# Shaping an antibody against a PKHD-type hydroxylase

How can an antibody grip a surface that mixes exposed strand backbone, acidic side chains and hydrophobic groups? Polar atoms that give up water need new partners, while nonpolar ones need a close fit. The site lies on the Fe2OG dioxygenase domain of PKHD-type hydroxylase Bind_0236 from Beijerinckia indica subsp. indica.

Target sequence: TIFPPLFNRYDVGMGFGTHVDTAVRRNLDGSLRIRTDVSATLFLAGPEDYDGGELTIEDTYGTHSVRLPAGDLIIYPADSLHFVSPVTRGSRIASFFWIQS

Starting antibody Fv: VH: EVKLQQSGAELARPGTSVKLSCKASGYTFATHTIQWIKQRPGQGLEWIGAVSARNGKARFSQKFKGKATLTADKSSSTAYMQLSSLSSEDSAVYFCARNKFTITGSNEKMESYWGQGTSVTVSA VL: DIVMTQSQKFMSTSIGDRVSITCKASQNNSNYFAWYQQKPGQSPKLLIYSATTRYTGVPDRFIGSESGTDFTLTISNMQSEDLADYFCQQAYGKTVAFGAGTKLELK

Predicted structure:
Amino acid sequence: TIFPPLFNRYDVGMGFGTHVDTAVRRNLDGSLRIRTDVSATLFLAGPEDYDGGELTIEDTYGTHSVRLPAGDLIIYPADSLHFVSPVTRGSRIASFFWIQS
Amino acid sequence: EVKLQQSGAELARPGTSVKLSCKASGYTFATHTIQWIKQRPGQGLEWIGAVSARNGKARFSQKFKGKATLTADKSSSTAYMQLSSLSSEDSAVYFCARNKFTITGSNEKMESYWGQGTSVTVSA
Amino acid sequence: DIVMTQSQKFMSTSIGDRVSITCKASQNNSNYFAWYQQKPGQSPKLLIYSATTRYTGVPDRFIGSESGTDFTLTISNMQSEDLADYFCQQAYGKTVAFGAGTKLELK
């Protein structure tokens, strides 16, 4: 099951701090509780369009810093520690959403 | 330029504890996971566990739960491993390591750095 | 925890030979599969990551390959500096495991 996607635009100075996604999530209207086992990010701006704004994911093997081409998707565990570093040039545009397997 | 400098050799008695350090330089310590690996003389490598320098959360292989405690100190850029209730089986060289994967566009790069190792000898 | 099996503890070889070291994993997570080289008195050094990708500075005679849960490190044209211990490693789920190692020796 794929939940409704969210879209973000981060301008210079914006980012998303360290967090772990909730294993249970409501829709925006609060009407549904859904387990979220996997997080996904669809990149909508290319890496040439911004600086900073790396999606950073920590796991037991190491640290992953990612700026994928526009149109590319990355999937990672919802319970992983992750953040988006501050954008220092341009704009980062991405969609993120959750998947229950 | 990235360096993991480990503390010096330890000689300890059975039943005591030791605390090993791994000081990082050349990168932003607070955004990386530090791994710890054991190697007994003439033996292979055993993964002990890993700690996030960002929030201090640690994970362990099943064998080392209750034996090892992992912490990280952002202010000194140093990761620590404490080994408790030492026995002769704990005599080994202990390594710290840091892995980083960077993907920009289609370009993928991995960086893997290991400390020089700390020898722990447990004897009566 | 993942189980990583390197069935041969020792392998005898000669300079110039083609040598293949195998590792069977209980699970396949090739994006997190690596080969390490370790010489006496030194820290392990990464050779191959993501099952097939050579680390920076690793000679092209080192070749990583996979088939299902079977992983192979091949050294073409073995050199004297390649005499070392070789360990496979894989991360799966929340843990990491190493194989027991294979020591490469001269005949």

All structures and binding outcomes here are computed, and none is measured. Numbering runs sequentially along each chain, without an antibody scheme. Each design modifies the parent sequence, meaning the best so far, which stays unchanged unless substitutions are said to carry forward.

## Design 1

Heavy-chain His32 rests on target Thr63, Lys100 grazes target Thr63 and Ser65, and Gly105 pairs backbones with target Arg67. True or false: heavy-chain His32 to Asn, Lys100 to Leu and Gly105 to Asp change binding very little.

Result: False; predicted binding deteriorates sharply. No reliable bound arrangement emerges, so contacts cannot identify the cause.

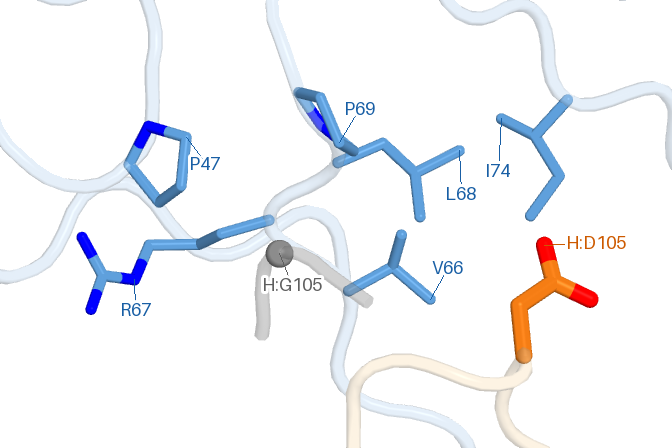
Heavy-chain Gly105 to Asp, overlaid on the parent pose near target Arg67 and Pro69, with old side chains gray, new ones orange and target residues blue. These views use one predicted model apiece and draw its polar contacts as dashes; the description keeps to bonds found in a majority of the models.

## Design 2

Heavy-chain Arg54 salt-bridges target Glu58 and touches Leu81 and Phe83; light-chain Tyr32 hydrogen-bonds to target Asp59 and His64. Do heavy-chain Arg54 to Tyr and light-chain Tyr32 to Lys damage the interface?

Result: No, predicted binding benefits greatly, and both carry forward. The new tyrosine lies against target Thr18 and Leu81, while the lysine salt-bridges target Asp59 and retains contact with Tyr61. Charge pairing plausibly helps, though neither substitution is tested alone.

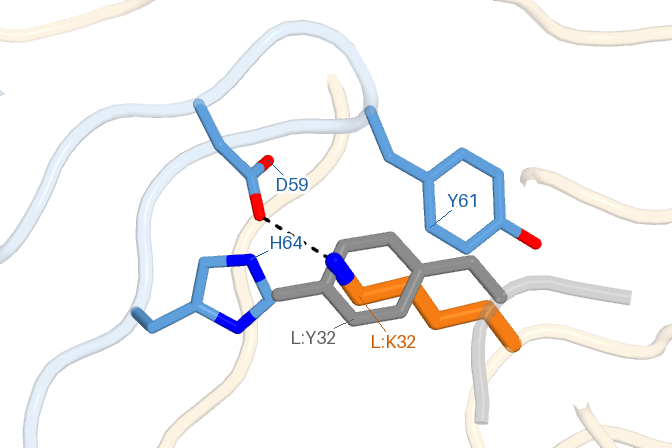
Light-chain Tyr32 to Lys beside target Asp59, Tyr61 and His64.

## Design 3

Heavy-chain Ala50 touches target Thr60, and heavy-chain Phe101 lies against target Tyr61 and His64. Could Ala50 to Arg and Phe101 to Val weaken the interaction?

Result: Yes, it is predicted to weaken greatly. The valine keeps its backbone bonds but misses target Tyr61. The arginine still touches target Thr60, while heavy-chain Thr31 and Thr33 lose hydrogen bonds. Both crowding and lost aromatic packing may contribute.

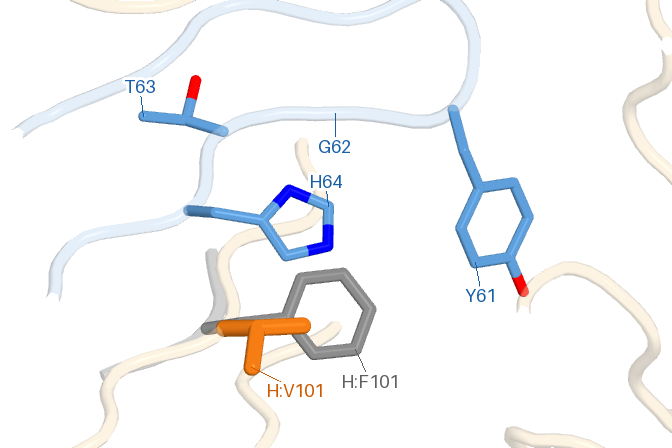
Heavy-chain Phe101 to Val beside target Tyr61 and His64.

## Design 4

Heavy-chain Asn55 brushes target Leu81, and heavy-chain Asn99 hydrogen-bonds to the backbone of target Tyr61 and Thr63. How would you characterise Asn55 to Leu with Asn99 to Gln?

Result: Unfavourable: modelled binding suffers. The leucine settles against target Leu81, but the glutamine loses the bond to target Tyr61, perhaps because its extra length misplaces the amide.

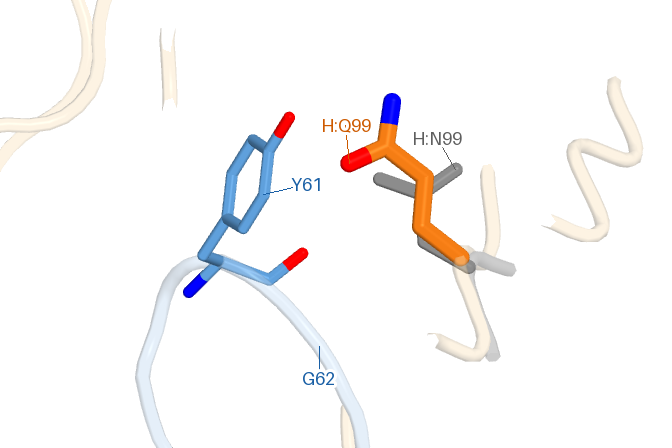
Heavy-chain Asn99 to Gln beside target Tyr61 and Gly62.

## Design 5

Heavy-chain Tyr54 covers target Thr18 and Leu81, while heavy-chain Asn99 bonds to the target backbone. With Tyr54 to Phe and Asn99 to Gly, how would the binder fare?

Result: Far worse than the parent sequence, by prediction. The complex is too uncertain to interpret, although glycine would remove an amide and might loosen the loop.

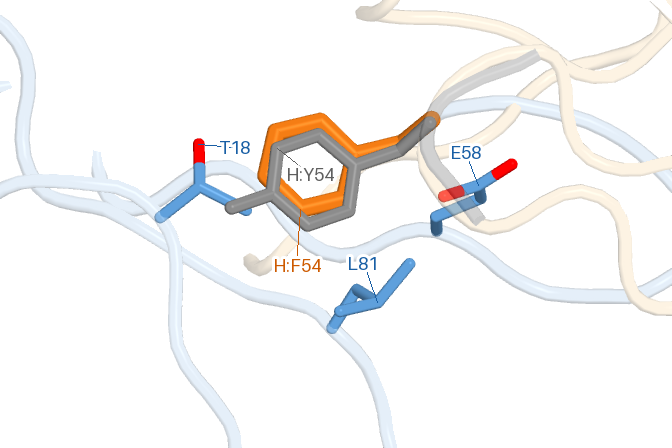
Heavy-chain Tyr54 to Phe, overlaid on the parent pose near target Thr18, Glu58 and Leu81.

## Design 6

Heavy-chain Asn55 skims target Leu81, heavy-chain Phe101 contacts target Tyr61 and His64, and light-chain Lys32 pairs with target Asp59. True or false: Asn55 to Val, Phe101 to Met and Lys32 to Arg hardly alter binding.

Result: False; computed binding deteriorates. The valine reaches target Thr18 and the arginine preserves the salt bridge, but the methionine misses target Tyr61. That gap, along with rearranged hydrogen bonds nearby, may explain the decline.

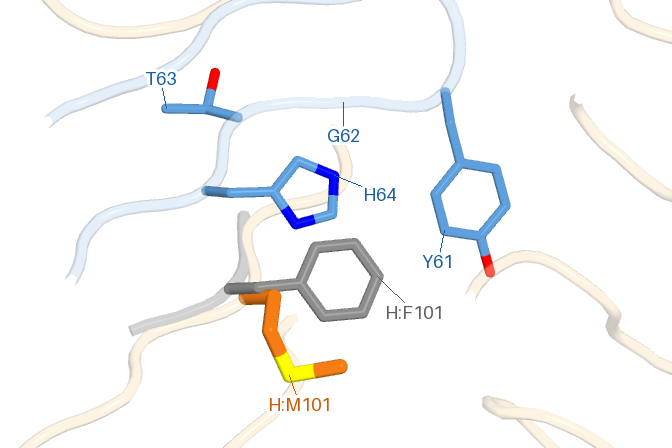
Heavy-chain Phe101 to Met beside target Tyr61 and His64.

## Design 7

Heavy-chain Thr31 contacts target Thr63 and Phe83, heavy-chain Thr33 hydrogen-bonds to target Glu58 and Asp59, and heavy-chain Glu108 has no lasting contact. Would Thr31 to Gln, Thr33 to Asn and Glu108 to Thr damage the interface?

Result: No, binding is expected to benefit, and all carry forward. The substituted positions give up bonds to target Thr63 and Glu58, but heavy-chain His32 gains one to target Thr63, and heavy-chain Tyr54 to the backbone of target Thr18. The benefit may therefore be indirect.

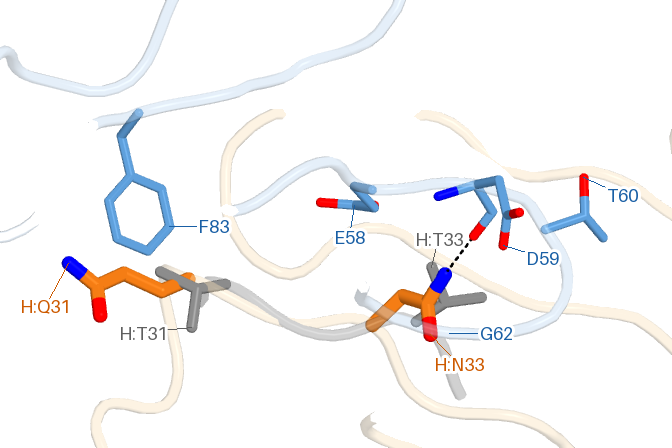
Heavy-chain Thr33 to Asn and Thr31 to Gln beside target Glu58, Asp59 and Phe83.

## Design 8

Heavy-chain Lys100 scarcely reaches target Thr63 and Ser65, while heavy-chain Phe101 presses against target Tyr61 and His64. Could Lys100 to Tyr and Phe101 to Leu weaken the interaction?

Result: Yes, the predicted loss is large. The new tyrosine hydrogen-bonds to target Ser65, but neither the leucine nor light-chain Gln89 holds target Tyr61. Loosening that ring's surroundings probably outweighs the added bond.

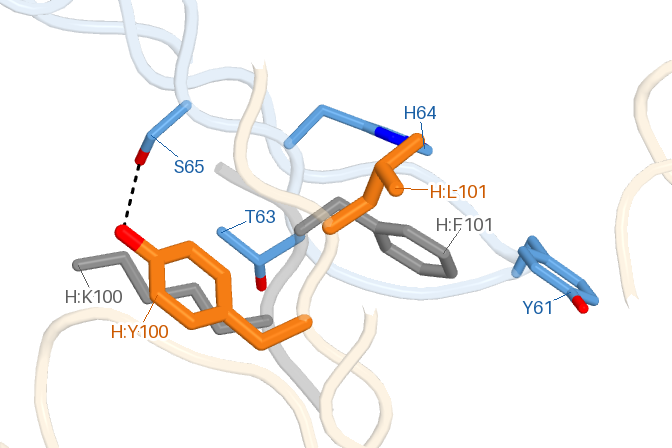
Heavy-chain Phe101 to Leu and Lys100 to Tyr beside target Tyr61, His64 and Ser65.

## Design 9

Heavy-chain Tyr54 meets target Thr18 and Leu81, and heavy-chain Arg59 grazes target Thr60. Does Tyr54 to Asn with Arg59 to Thr improve binding, or is it a liability?

Result: Neither; the prediction is roughly neutral. The asparagine keeps the packing without the bond to target Thr18, and the threonine settles against target Thr60. An aromatic ring seems optional here.

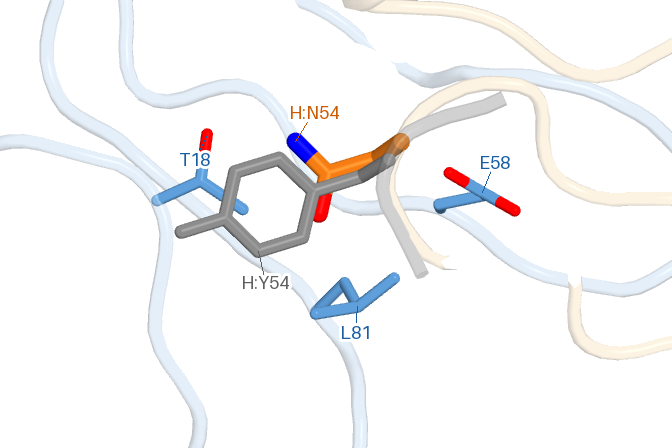
Heavy-chain Tyr54 to Asn beside target Thr18, Glu58 and Leu81.

## Design 10

Heavy-chain Ile103 pairs backbones with target Ser65 and Arg67 and touches Val66; heavy-chain Gly105 also pairs with target Arg67. How would a binder carrying Ile103 to Leu and Gly105 to Ala fare?

Result: It is predicted to do far worse than the parent sequence. The leucine preserves its contacts, but the alanine trades the backbone bond for contact with target Pro69. A side chain here may obstruct strand pairing.

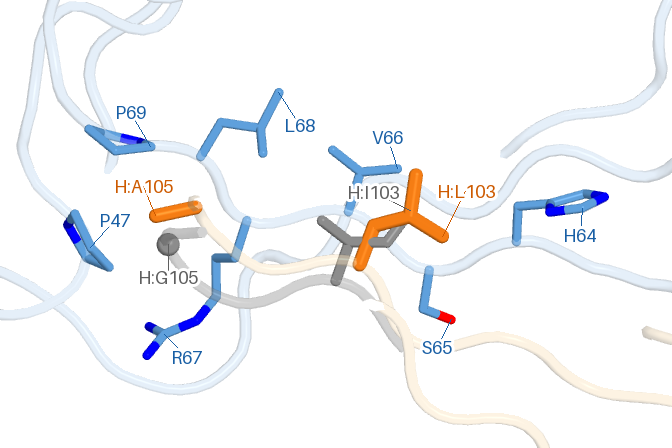
Heavy-chain Ile103 to Leu and Gly105 to Ala beside target Val66, Arg67 and Pro69.

## Design 11

Heavy-chain Tyr54 contacts target Thr18 and Leu81, heavy-chain Thr102 brushes target Ser65, and light-chain Gln89 hydrogen-bonds to target Tyr61. True or false: Tyr54 to Leu, Thr102 to Tyr and Gln89 to Leu change binding very little.

Result: True, as modelled. Target Tyr61 loses several contacts, including that with heavy-chain Phe101. New ones may compensate: heavy-chain Leu54 reaches target Phe83, and heavy-chain Asn99 rests against target Tyr61.

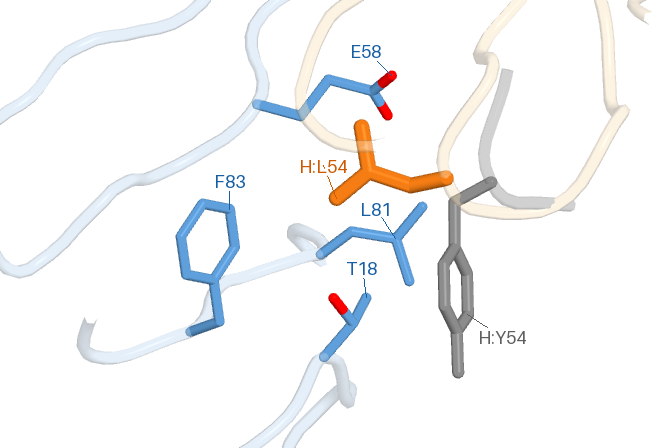
Heavy-chain Tyr54 to Leu beside target Thr18, Leu81 and Phe83.

## Design 12

Heavy-chain His32 hydrogen-bonds to target Thr63, heavy-chain Lys100 skims the same strand, and heavy-chain Ile103 pairs with it. Do His32 to Tyr, Lys100 to Tyr and Ile103 to Leu damage the interface?

Result: Yes, predicted binding suffers badly. Added bulk may interfere, but without a dependable model of the complex, the cause stays open.

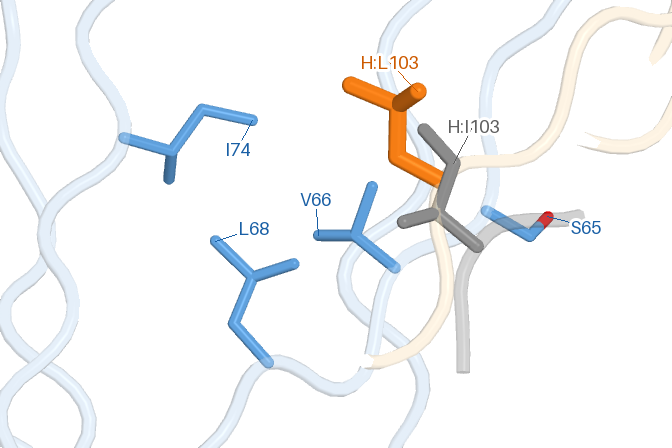
Heavy-chain Ile103 to Leu, overlaid on the parent pose near target Ser65, Val66 and Leu68.

## Design 13

Heavy-chain Ser52 hydrogen-bonds to target Glu58, heavy-chain Tyr54 contacts target Thr18 and Leu81, and heavy-chain Ser112 has no stable target partner. Could Ser52 to Arg, Tyr54 to Phe and Ser112 to Thr weaken the interaction?

Result: Unlikely; they are predicted to strengthen it, and all carry forward. The arginine salt-bridges target Glu58, lies along Leu81 and bonds to the Asp79 backbone, plausibly suiting this acidic patch. The phenylalanine retains the packing, and heavy-chain Asn33 gains a bond to target Glu58.

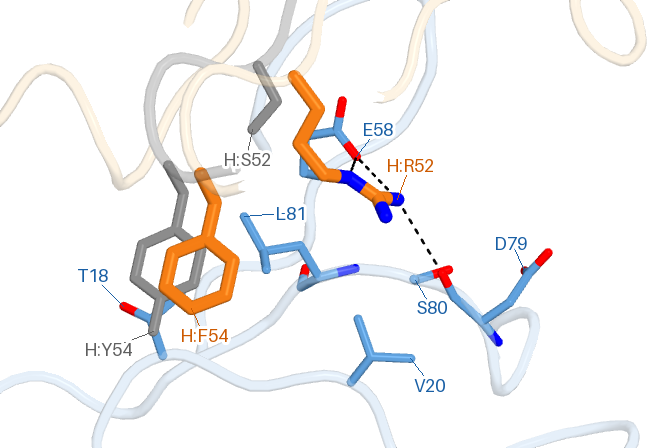
Heavy-chain Ser52 to Arg and Tyr54 to Phe beside target Thr18, Glu58, Asp79 and Leu81.

## Design 14

Heavy-chain Arg52 engages target Glu58, Asp79 and Leu81, while heavy-chain Gly105 pairs with target Arg67. Is Arg52 to Thr with Gly105 to Arg an improvement or a liability?

Result: A predicted liability. The threonine hydrogen-bonds to target Glu58 but forfeits the salt bridge and the Asp79 bond. The new arginine salt-bridges target Asp72 but loses its backbone pairing, apparently a poor exchange overall.

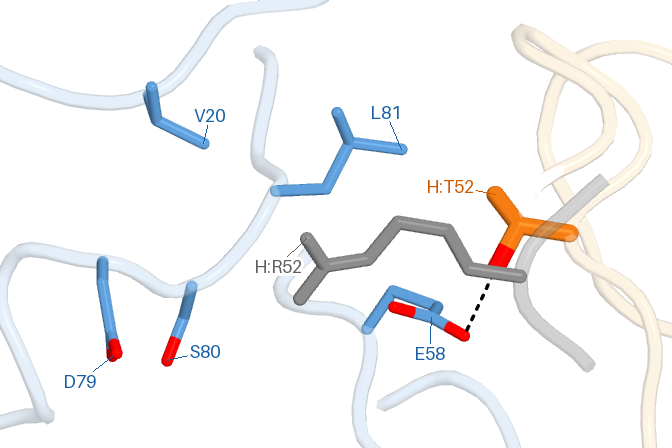
Heavy-chain Arg52 to Thr beside target Glu58, Asp79 and Leu81.

## Design 15

Heavy-chain Asn33 bonds to target Glu58 and Asp59, heavy-chain Phe54 covers target Thr18 and Leu81, and heavy-chain Gly105 pairs with target Arg67. How would the binder fare with Asn33 to Tyr, Phe54 to Tyr and Gly105 to Ala?

Result: Computed binding falls far below that of the parent sequence. Heavy-chain Tyr54 packs as before, but heavy-chain Tyr33 loses the bond to target Asp59, and the alanine again exchanges target Arg67 for Pro69. Both losses could matter.

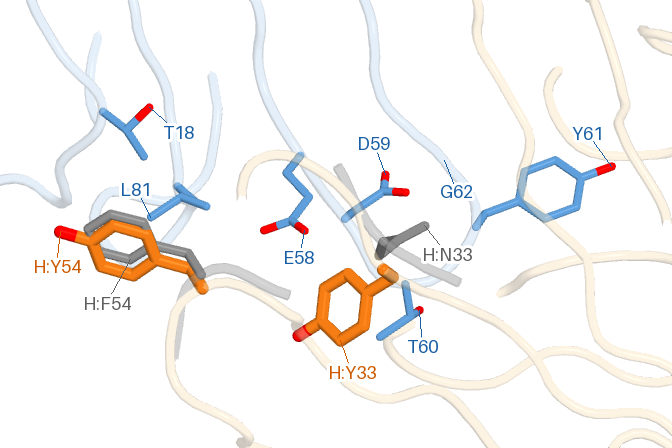
Heavy-chain Asn33 to Tyr and Phe54 to Tyr beside target Thr18, Glu58, Asp59 and Leu81.

## Design 16

Heavy-chain Arg52 and light-chain Lys32 salt-bridge target Glu58 and Asp59 respectively, and heavy-chain Phe101 touches target Tyr61 and His64. True or false: Arg52 to Asn, Phe101 to Tyr and Lys32 to Met make little difference.

Result: False; predicted binding deteriorates. Both salt bridges vanish, and the new tyrosine and methionine touch target His64 but miss Tyr61. Lost charge pairing and altered packing probably share the cost.

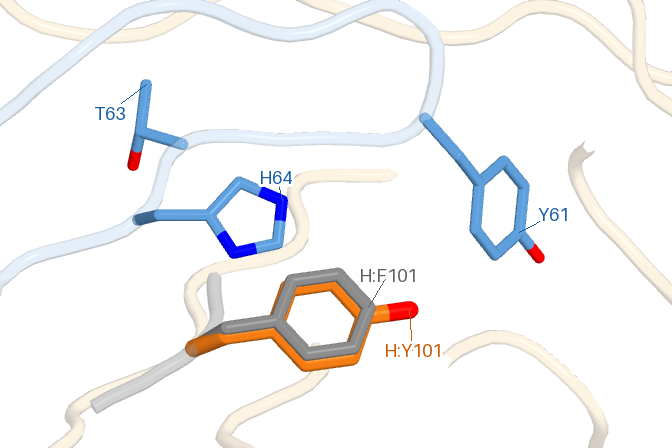
Heavy-chain Phe101 to Tyr beside target Tyr61, Thr63 and His64.

## Design 17

Heavy-chain Lys57 salt-bridges target Asp79, heavy-chain Ile103 rests on target Val66, and light-chain Thr95 grazes target Thr60. Would Lys57 to Leu, Ile103 to Tyr and Thr95 to Ile damage the interface?

Result: No, binding is expected to hold. The new leucine and isoleucine make no lasting contact. The tyrosine keeps the backbone pairing and adds a hydrogen bond to target His64, possibly offsetting the lost salt bridge.

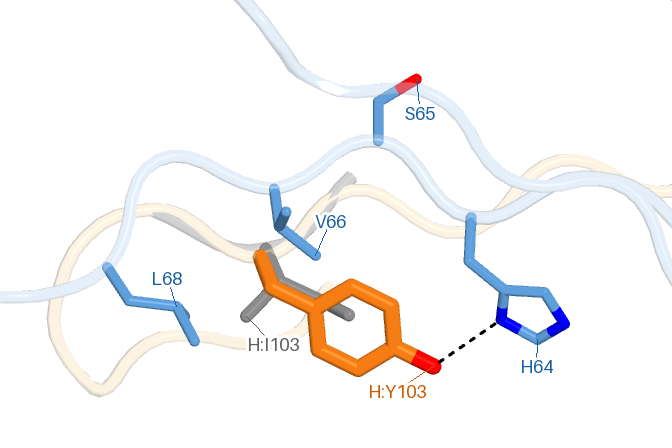
Heavy-chain Ile103 to Tyr beside target His64 and Val66.

## Design 18

Heavy-chain Asn99 bonds to the backbone of target Tyr61, and heavy-chain Ile103 touches target Val66. Does Asn99 to His with Ile103 to Thr help or hinder?

Result: Neither; modelled binding stays similar. Both keep their strand pairing. The histidine replaces the bond to target Tyr61 with packing, while the threonine bonds to target His64 and touches Leu68. These exchanges appear to balance.

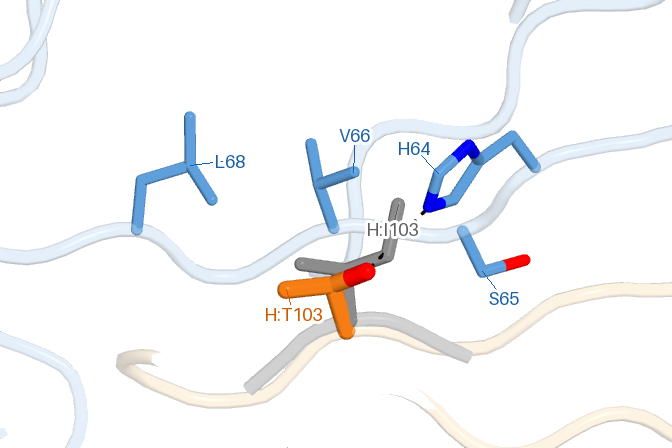
Heavy-chain Ile103 to Thr beside target His64 and Leu68.

## What this target wants

Design 13 is the best overall, with a confidently modelled interface and far better predicted binding than the start. It carries heavy-chain Thr31 to Gln, Thr33 to Asn, Ser52 to Arg, Arg54 to Phe, Glu108 to Thr and Ser112 to Thr, plus light-chain Tyr32 to Lys.

Final sequence: VH: EVKLQQSGAELARPGTSVKLSCKASGYTFAQHNIQWIKQRPGQGLEWIGAVRAFNGKARFSQKFKGKATLTADKSSSTAYMQLSSLSSEDSAVYFCARNKFTITGSNTKMETYWGQGTSVTVSA VL: DIVMTQSQKFMSTSIGDRVSITCKASQNNSNKFAWYQQKPGQSPKLLIYSATTRYTGVPDRFIGSESGTDFTLTISNMQSEDLADYFCQQAYGKTVAFGAGTKLELK

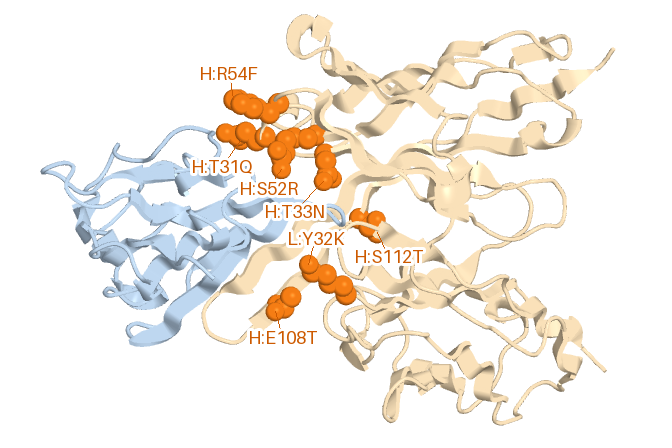
The final complex, with the target pale blue, the binder pale orange and side chains that differ from the start as orange spheres.

Because substitutions come in groups, preferences at single positions are inferences. The predictions favour a third heavy-chain binding loop whose positions 99, 101, 103 and 105 pair backbones with target Thr63, Ser65 and Arg67. Heavy-chain position 105 prefers glycine, and 101 prefers phenylalanine against target Tyr61 and His64; every design replacing either fares worse.

They also favour positive charges facing target Glu58 and Asp59, supplied by heavy-chain Arg52 and light-chain Lys32, with a small polar residue at heavy-chain position 33. Heavy-chain position 54 accepts varied side chains against target Thr18 and Leu81. Heavy-chain position 103 tolerates isoleucine, tyrosine or threonine, and 99 asparagine or histidine.

The predictions discourage added bulk at heavy-chain positions 32, 33 and 50, replacing heavy-chain Lys100 with leucine or tyrosine, and gaining a side-chain contact at the expense of strand pairing.